Scientist: The target is a ferritin-like domain-containing protein: MANDAMRELYVAELRDLYNAETQLTKALPKMAKAASNSELRQAFEEHLRQTSEQVSRLEQIFEMLEEKPTGKKCLGMEGLVKEGAETMKEDYEGSIMDAALIGAAQRVEHYEIAGYGTVREFAELLGEDEHVPLLEQTLEEEKETDEKLTQLAEQINVQAQEEAEGEEEGEGAEETPRRRASGNRSRRAA

The starting minibinder is: QSELDLLREAARALRRRMDETAFAFYREGSISKREYRQLMRILIRQYVEAVQRIAEEEKRLAQ

Structure prediction before any mutation:
Amino acid sequence: MANDAMRELYVAELRDLYNAETQLTKALPKMAKAASNSELRQAFEEHLRQTSEQVSRLEQIFEMLEEKPTGKKCLGMEGLVKEGAETMKEDYEGSIMDAALIGAAQRVEHYEIAGYGTVREFAELLGEDEHVPLLEQTLEEEKETDEKLTQLAEQINVQAQEEAEGEEEGEGAEETPRRRASGNRSRRAA
Amino acid sequence: QSELDLLREAARALRRRMDETAFAFYREGSISKREYRQLMRILIRQYVEAVQRIAEEEKRLAQ
Repeated sequence: MANDAMRELYVAELRDLYNAETQLTKALPKMAKAASNSELRQAFEEHLRQTSEQVSRLEQIFEMLEEKPTGKKCLGMEGLVKEGAETMKEDYEGSIMDAALIGAAQRVEHYEIAGYGTVREFAELLGEDEHVPLLEQTLEEEKETDEKLTQLAEQINVQAQEEAEGEEEGEGAEETPRRRASGNRSRRAA
Repeated sequence: QSELDLLREAARALRRRMDETAFAFYREGSISKREYRQLMRILIRQYVEAVQRIAEEEKRLAQ
């Protein structure tokens, strides 16, 4: 009775993650295209490949469970993906867009770290010994991606600050800066 | 409906605590593995019980 309910919840959580990965697979190419920093673009492209492997690992788990991976929509990821899409529509350029993309991506990674950590514990409590290493591999990949994004954010924030200081020192700035709150300056080394 | 609403809110709160606990361990490193395992075991059991109570109440109300 309790194990049956725990198993049902486990399957439901896995279905949620499967749908989340499917949504992320569609979002990552768009984020890569929007990125101006080449290392950030590469990080999104690499994570797309990892996400494909993560989907495959979930499919292996569903095969062992004899359950279908579909049938649930991840509302949490849907919200995160929509927020990322709204960010990409803004008139941000250069390092400001990159910083916004990193923020959106890290919220996704944190959501997935929590989700995979949860299902890994369900798997252990249910005695699903073959599922645990698959889920742990995905967890490690999500942690690594999040750490890489943190490193890139630090680099990009330094670049953004240096650009602002250079503009101030350049004495070319007028009394009133152009739209800053929702847009970046259109100056960038091509 | 009031009982079902309270059970659903409790289940959502437990789900959030489980997510926060996983994040604290795997990303922040702010709790130990032992603390993580102890807390998650408690939270998962409470969450499963809450979900079972919701399902039983829904079944009863559907009669």

Colleague: All structures and binding effects here are predictions, not measurements, and may be mistaken.

Scientist: What does A22Q do as a first step?

Colleague: It gives a predicted loss. Binder A22, on helix 1, rests against target A114, and with glutamine no reliable pose emerges. The longer side chain probably lacks room there.

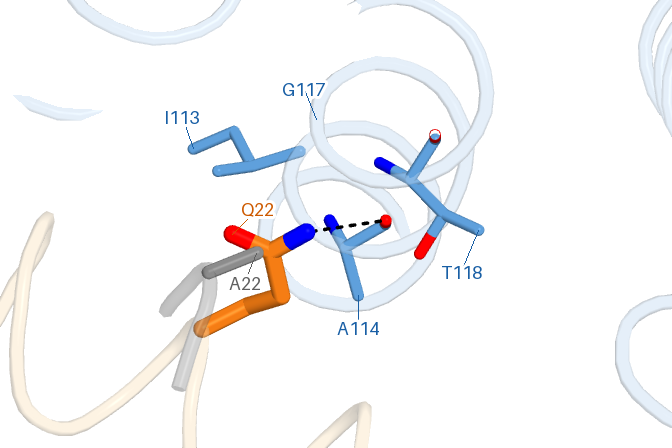
A22Q near target A114 and T118, with the old side chain gray, the new one orange and target residues blue. Only one of the repeated predictions is pictured each time, with dashes for its possible hydrogen bonds; some don't hold up in repeat predictions, and the text doesn't count them.

Scientist: And R27Y, farther along that helix?

Colleague: Predicted affinity is about unchanged, so we keep the starting design. Arginine touches target I113, forms a salt bridge with D146 and hydrogen-bonds to T150. Tyrosine instead lies against target H110 and D146, and binder R37 loses its bridge to target E121. The new packing may offset those losses.

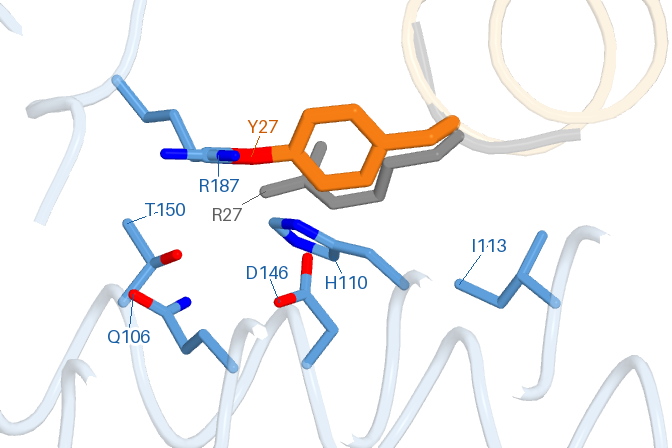
R27Y with target H110, I113, D146 and T150.

Scientist: What about R15E with I44T?

Colleague: The pair underperforms in silico, with no trustworthy pose. Binder R15 pairs with target E13, which glutamate would likely repel. Binder I44, on helix 2, nestles against target E121, F122 and L125, where threonine offers less nonpolar surface. Either change could be responsible.

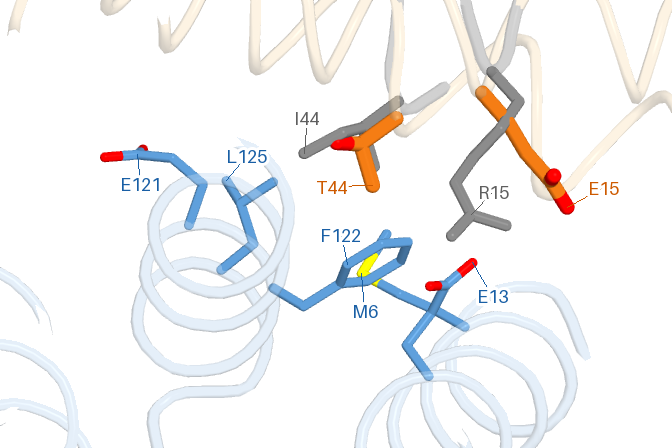
R15E and I44T overlaid on the earlier pose, near target E13, F122 and L125.

Scientist: Suppose we combine M40R and I44Y.

Colleague: That comes out behind in the prediction, and its placement is uncertain. Binder M40 leans on target E121, which arginine might complement, but tyrosine may be too bulky for the I44 site. Their effects can't be separated.

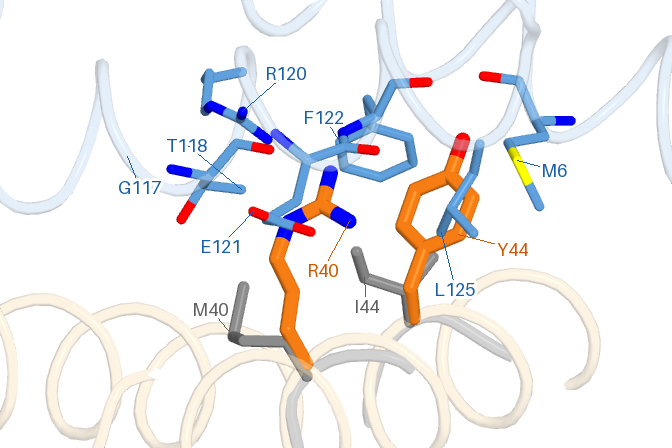
M40R and I44Y overlaid on the earlier pose, near target E121, F122 and L125.

Scientist: How does R27M fare?

Colleague: It is predicted to bind more tightly and becomes the working design. Methionine gives up the polar links to target D146 and T150, keeps I113 and adds H110. A flexible nonpolar chain seems to suit this patch, reaching both H110 and I113, whereas tyrosine loses I113.

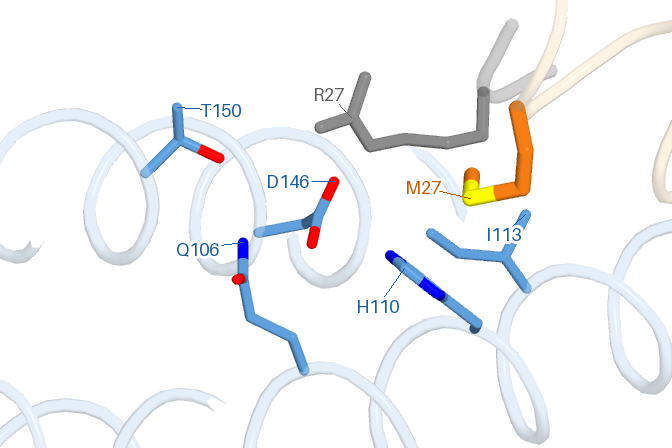
R27M with target H110, I113, D146 and T150.

Scientist: On that background, what about A22E and R45N?

Colleague: Predicted affinity decreases sharply, and the pose is unresolved. Binder R45 only grazes target M6 and L125, while glutamate puts bulk and charge against target A114. Crowding at 22 would fit the glutamine result, though R45N may contribute.

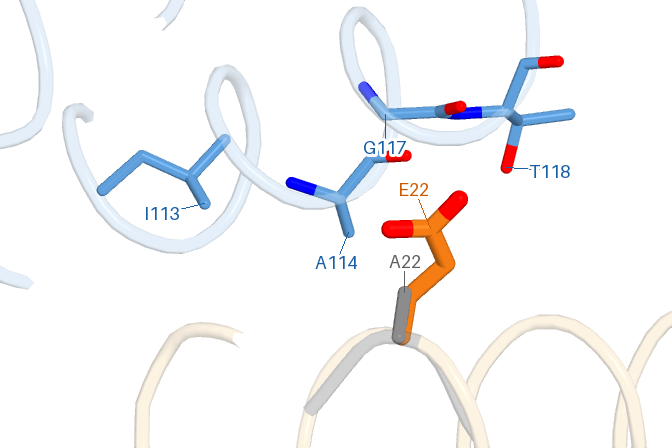
A22E overlaid on the earlier pose, near target A114 and T118.

Scientist: What happens with V48W and V51I?

Colleague: A large predicted loss, without a dependable pose. On helix 2, binder V48 fits against target A5, M6 and L9, and V51 also meets L9. Both replacements are larger, tryptophan especially, so together they may push the helices apart.

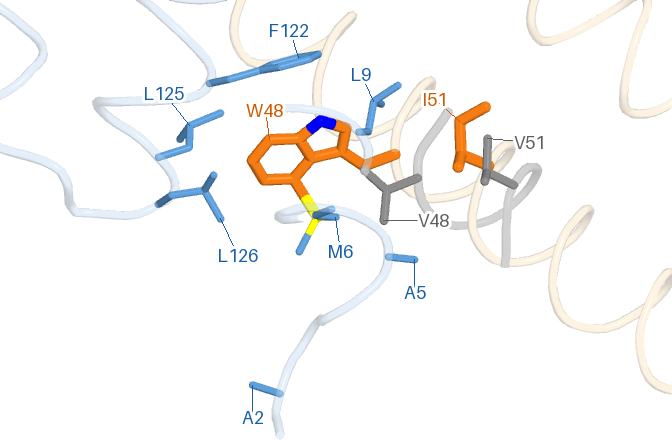
V48W and V51I with target A5, M6 and L9.

Scientist: And glutamines, Y26Q with M27Q?

Colleague: That variant falls far behind in the prediction and has no convincing placement. Binder Y26 spreads across target I113, G117, L139 and K143, while M27 covers H110 and I113. Polar amides probably make poor substitutes on this largely nonpolar surface.

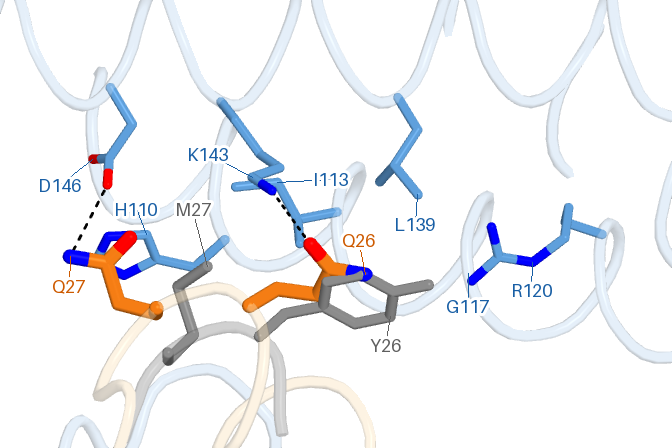
Y26Q and M27Q with target H110, I113, G117, L139 and K143.

Scientist: What does the step with R15L and Q52N give?

Colleague: It is predicted to bind much more weakly, with the pose in doubt. Leucine cannot reproduce the salt bridge to target E13, and the shorter asparagine may not reach target A5 as binder Q52 does. Either could matter.

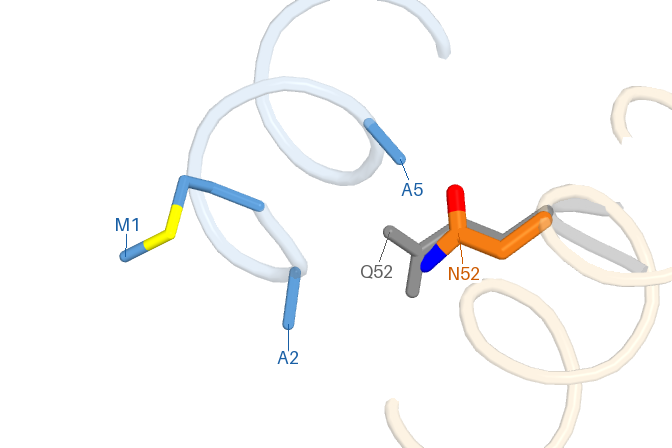
Q52N overlaid on the earlier pose, near target A2 and A5.

Scientist: What about I44V alone?

Colleague: It underperforms badly in silico, leaving no reliable pose. Valine is just one carbon shorter, so the fit against target E121, F122 and L125 appears exacting. That agrees with the losses involving threonine and tyrosine, and here the position is isolated.

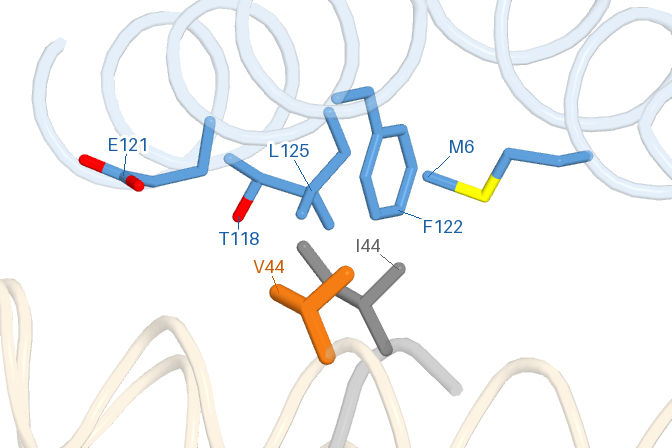
I44V with target E121, F122 and L125.

Scientist: How do R37K and R41K do together?

Colleague: They bring a predicted gain and enter the working design. Binder K37 keeps arginine's salt bridges to target E121 and E124 and adds packing against E121, though it remains near the like-charged R120. Binder K41 touches target L125 as before. The added packing may help, but neither change is tested alone.

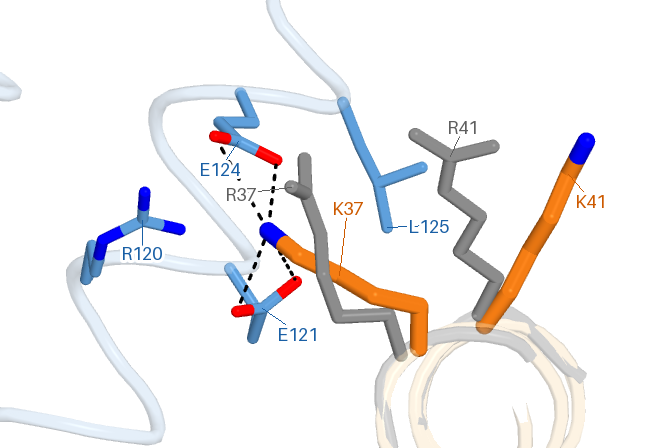
R37K and R41K with target R120, E121, E124 and L125.

Scientist: Then M27A with K41Q?

Colleague: Predicted affinity decreases. Alanine loses target H110 and only brushes I113, while glutamine still reaches L125. The contacts point toward lost coverage at binder position 27, although removing the charge at 41 could also count.

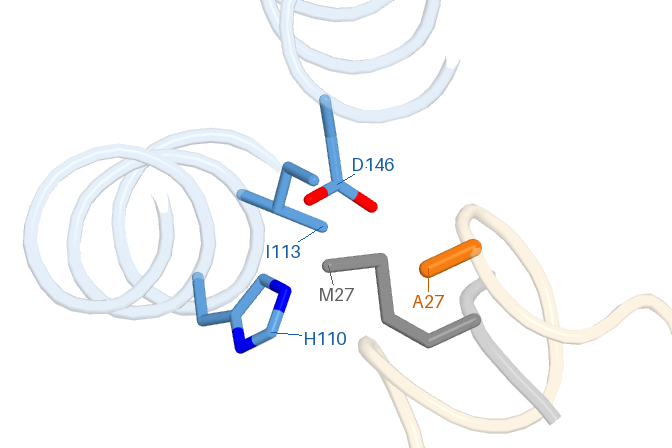
M27A with target H110 and I113.

Scientist: What about K41R with Y47L?

Colleague: This outperforms the working design by a wide margin in silico and replaces it. Binder position 41 returns to arginine, still against target L125. Leucine takes over tyrosine's contact with target L9, which binder V48 no longer touches. A smaller aliphatic group may sit better there, but the contacts don't explain so large a gain or apportion it.

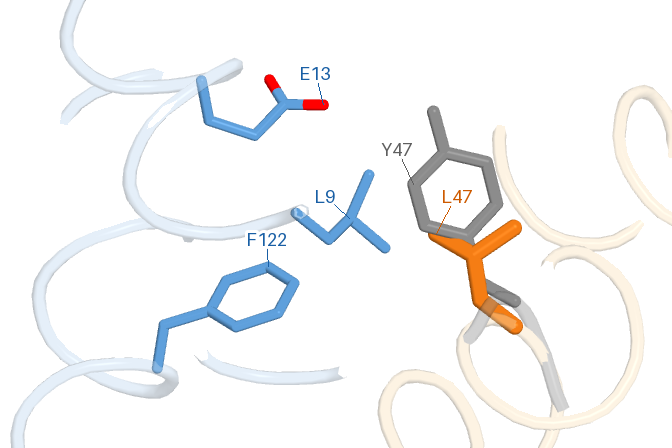
Y47L with target L9, E13 and F122.

Scientist: And A22S with A55K?

Colleague: They come out ahead in the prediction, and both carry forward. Serine stays against target A114, apparently small enough to fit. Binder A55 has no lasting target contact, whereas lysine forms a salt bridge with target E8. Binder M40 loses its contact with target E121. The new bridge is a plausible cause, though it isn't isolated.

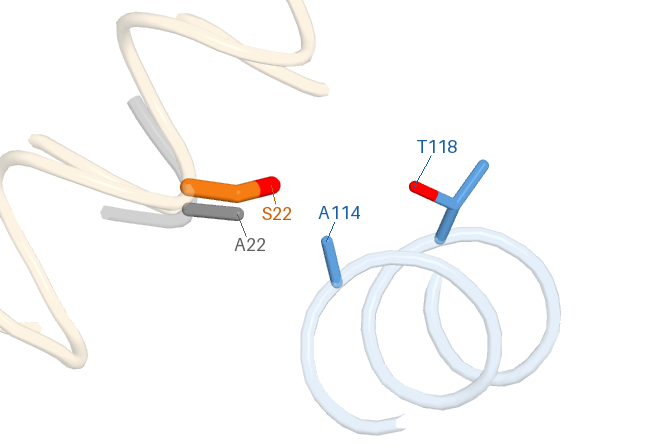
A22S with target A114 and T118.

Scientist: What follows from R15M and K37H?

Colleague: A steep predicted loss, with no settled pose. Methionine is uncharged and histidine mostly so, which would remove the salt bridges to target E13, E121 and E124. This acidic surface probably needs positive partners.

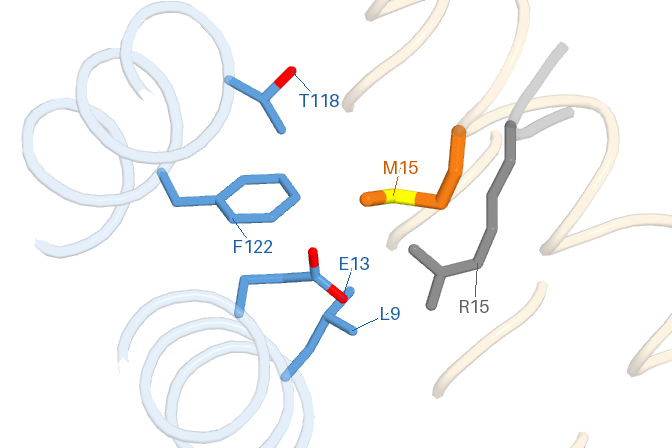
R15M with target L9, E13, T118 and F122.

Scientist: How about R15K with R45Y?

Colleague: The prediction is roughly level, so the working design stays. Lysine keeps the charge but hardly reaches target E13. Tyrosine turns a glancing contact with target M6 and L125 into real packing, while binder V48 loses target A5. Gains and losses may cancel.

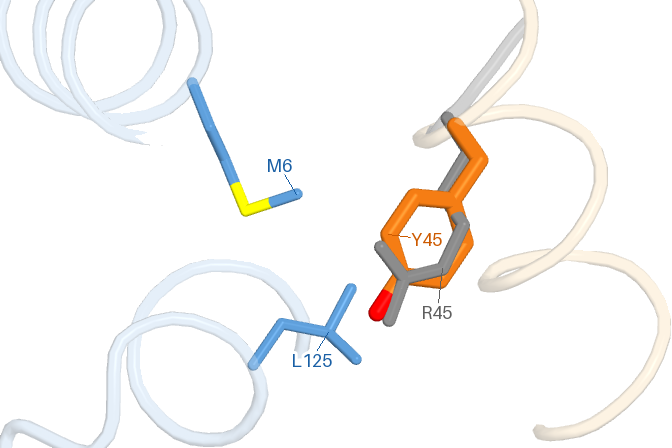
R45Y with target M6 and L125.

Scientist: And R15W with Y26D?

Colleague: Predicted affinity drops heavily. Tryptophan lies against target E13 and T118 but forms no salt bridge. Aspartate retains only target I113, losing G117, L139, K143 and the hydrogen bond that binder Y26 now makes to target R120. Both changes remove plausible anchors.

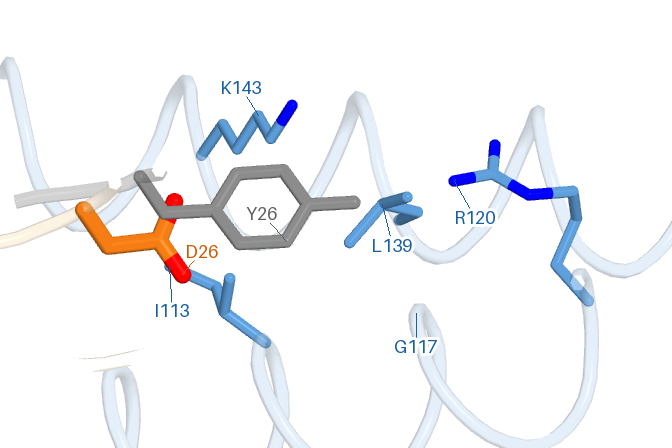
Y26D with target I113, G117, R120, L139 and K143.

Scientist: What does Y26F do alone?

Colleague: It about ties in silico, and tyrosine stays. Phenylalanine preserves the packing on target I113, G117, L139 and K143, losing only the hydrogen bond to R120. The ring therefore seems to matter more than its hydroxyl, consistent with the losses involving glutamine and aspartate.

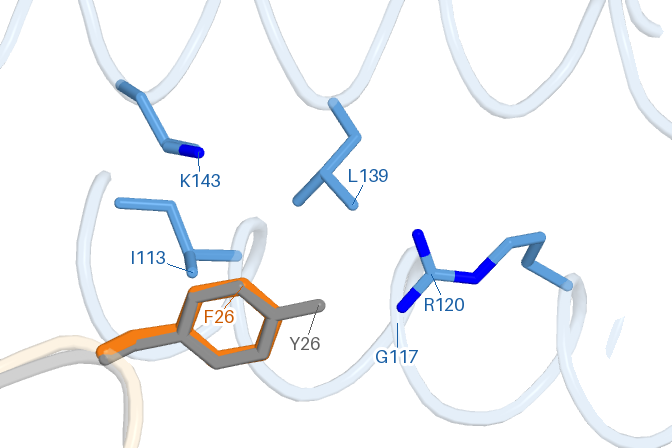
Y26F with target I113, G117, R120, L139 and K143.

Scientist: Which design is best overall?

Colleague: The working design carrying A22S, R27M, R37K, Y47L and A55K. It is predicted to bind far more tightly than the start, with a confidently modelled interface: QSELDLLREAARALRRRMDETSFAFYMEGSISKREYKQLMRILIRQLVEAVQRIKEEEKRLAQ

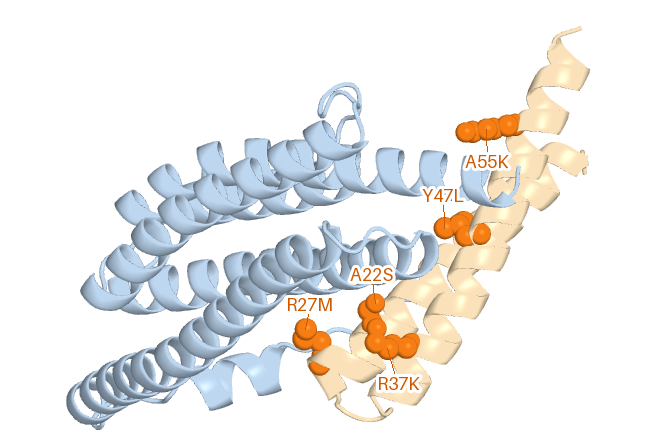
The final complex, with the target pale blue, the binder pale orange and side chains that differ from the start as orange spheres.

Scientist: So what does this target want from a binder?

Colleague: The predictions favor closely fitted nonpolar contacts supported by positive charges. On binder helix 1, that means a small residue at 22 against target A114, an aromatic ring at 26 over target I113, G117, L139 and K143, and methionine at 27 against target H110 and I113. On helix 2, they favor isoleucine at 44 against target E121, F122 and L125, with leucine at 47 and valine at 48 covering target L9, A5 and M6. Positive side chains at binder positions 15, 37 and 55 meet target E13, the E121 and E124 pair, and E8, respectively.

They disfavor long side chains at binder position 22 and even slight trimming at 44. With less certainty, because those changes come in pairs, they also argue against extra bulk at 44 or 48, losing the ring at 26, a tiny residue or glutamine at 27, and removing the positive charge at 15 or 37.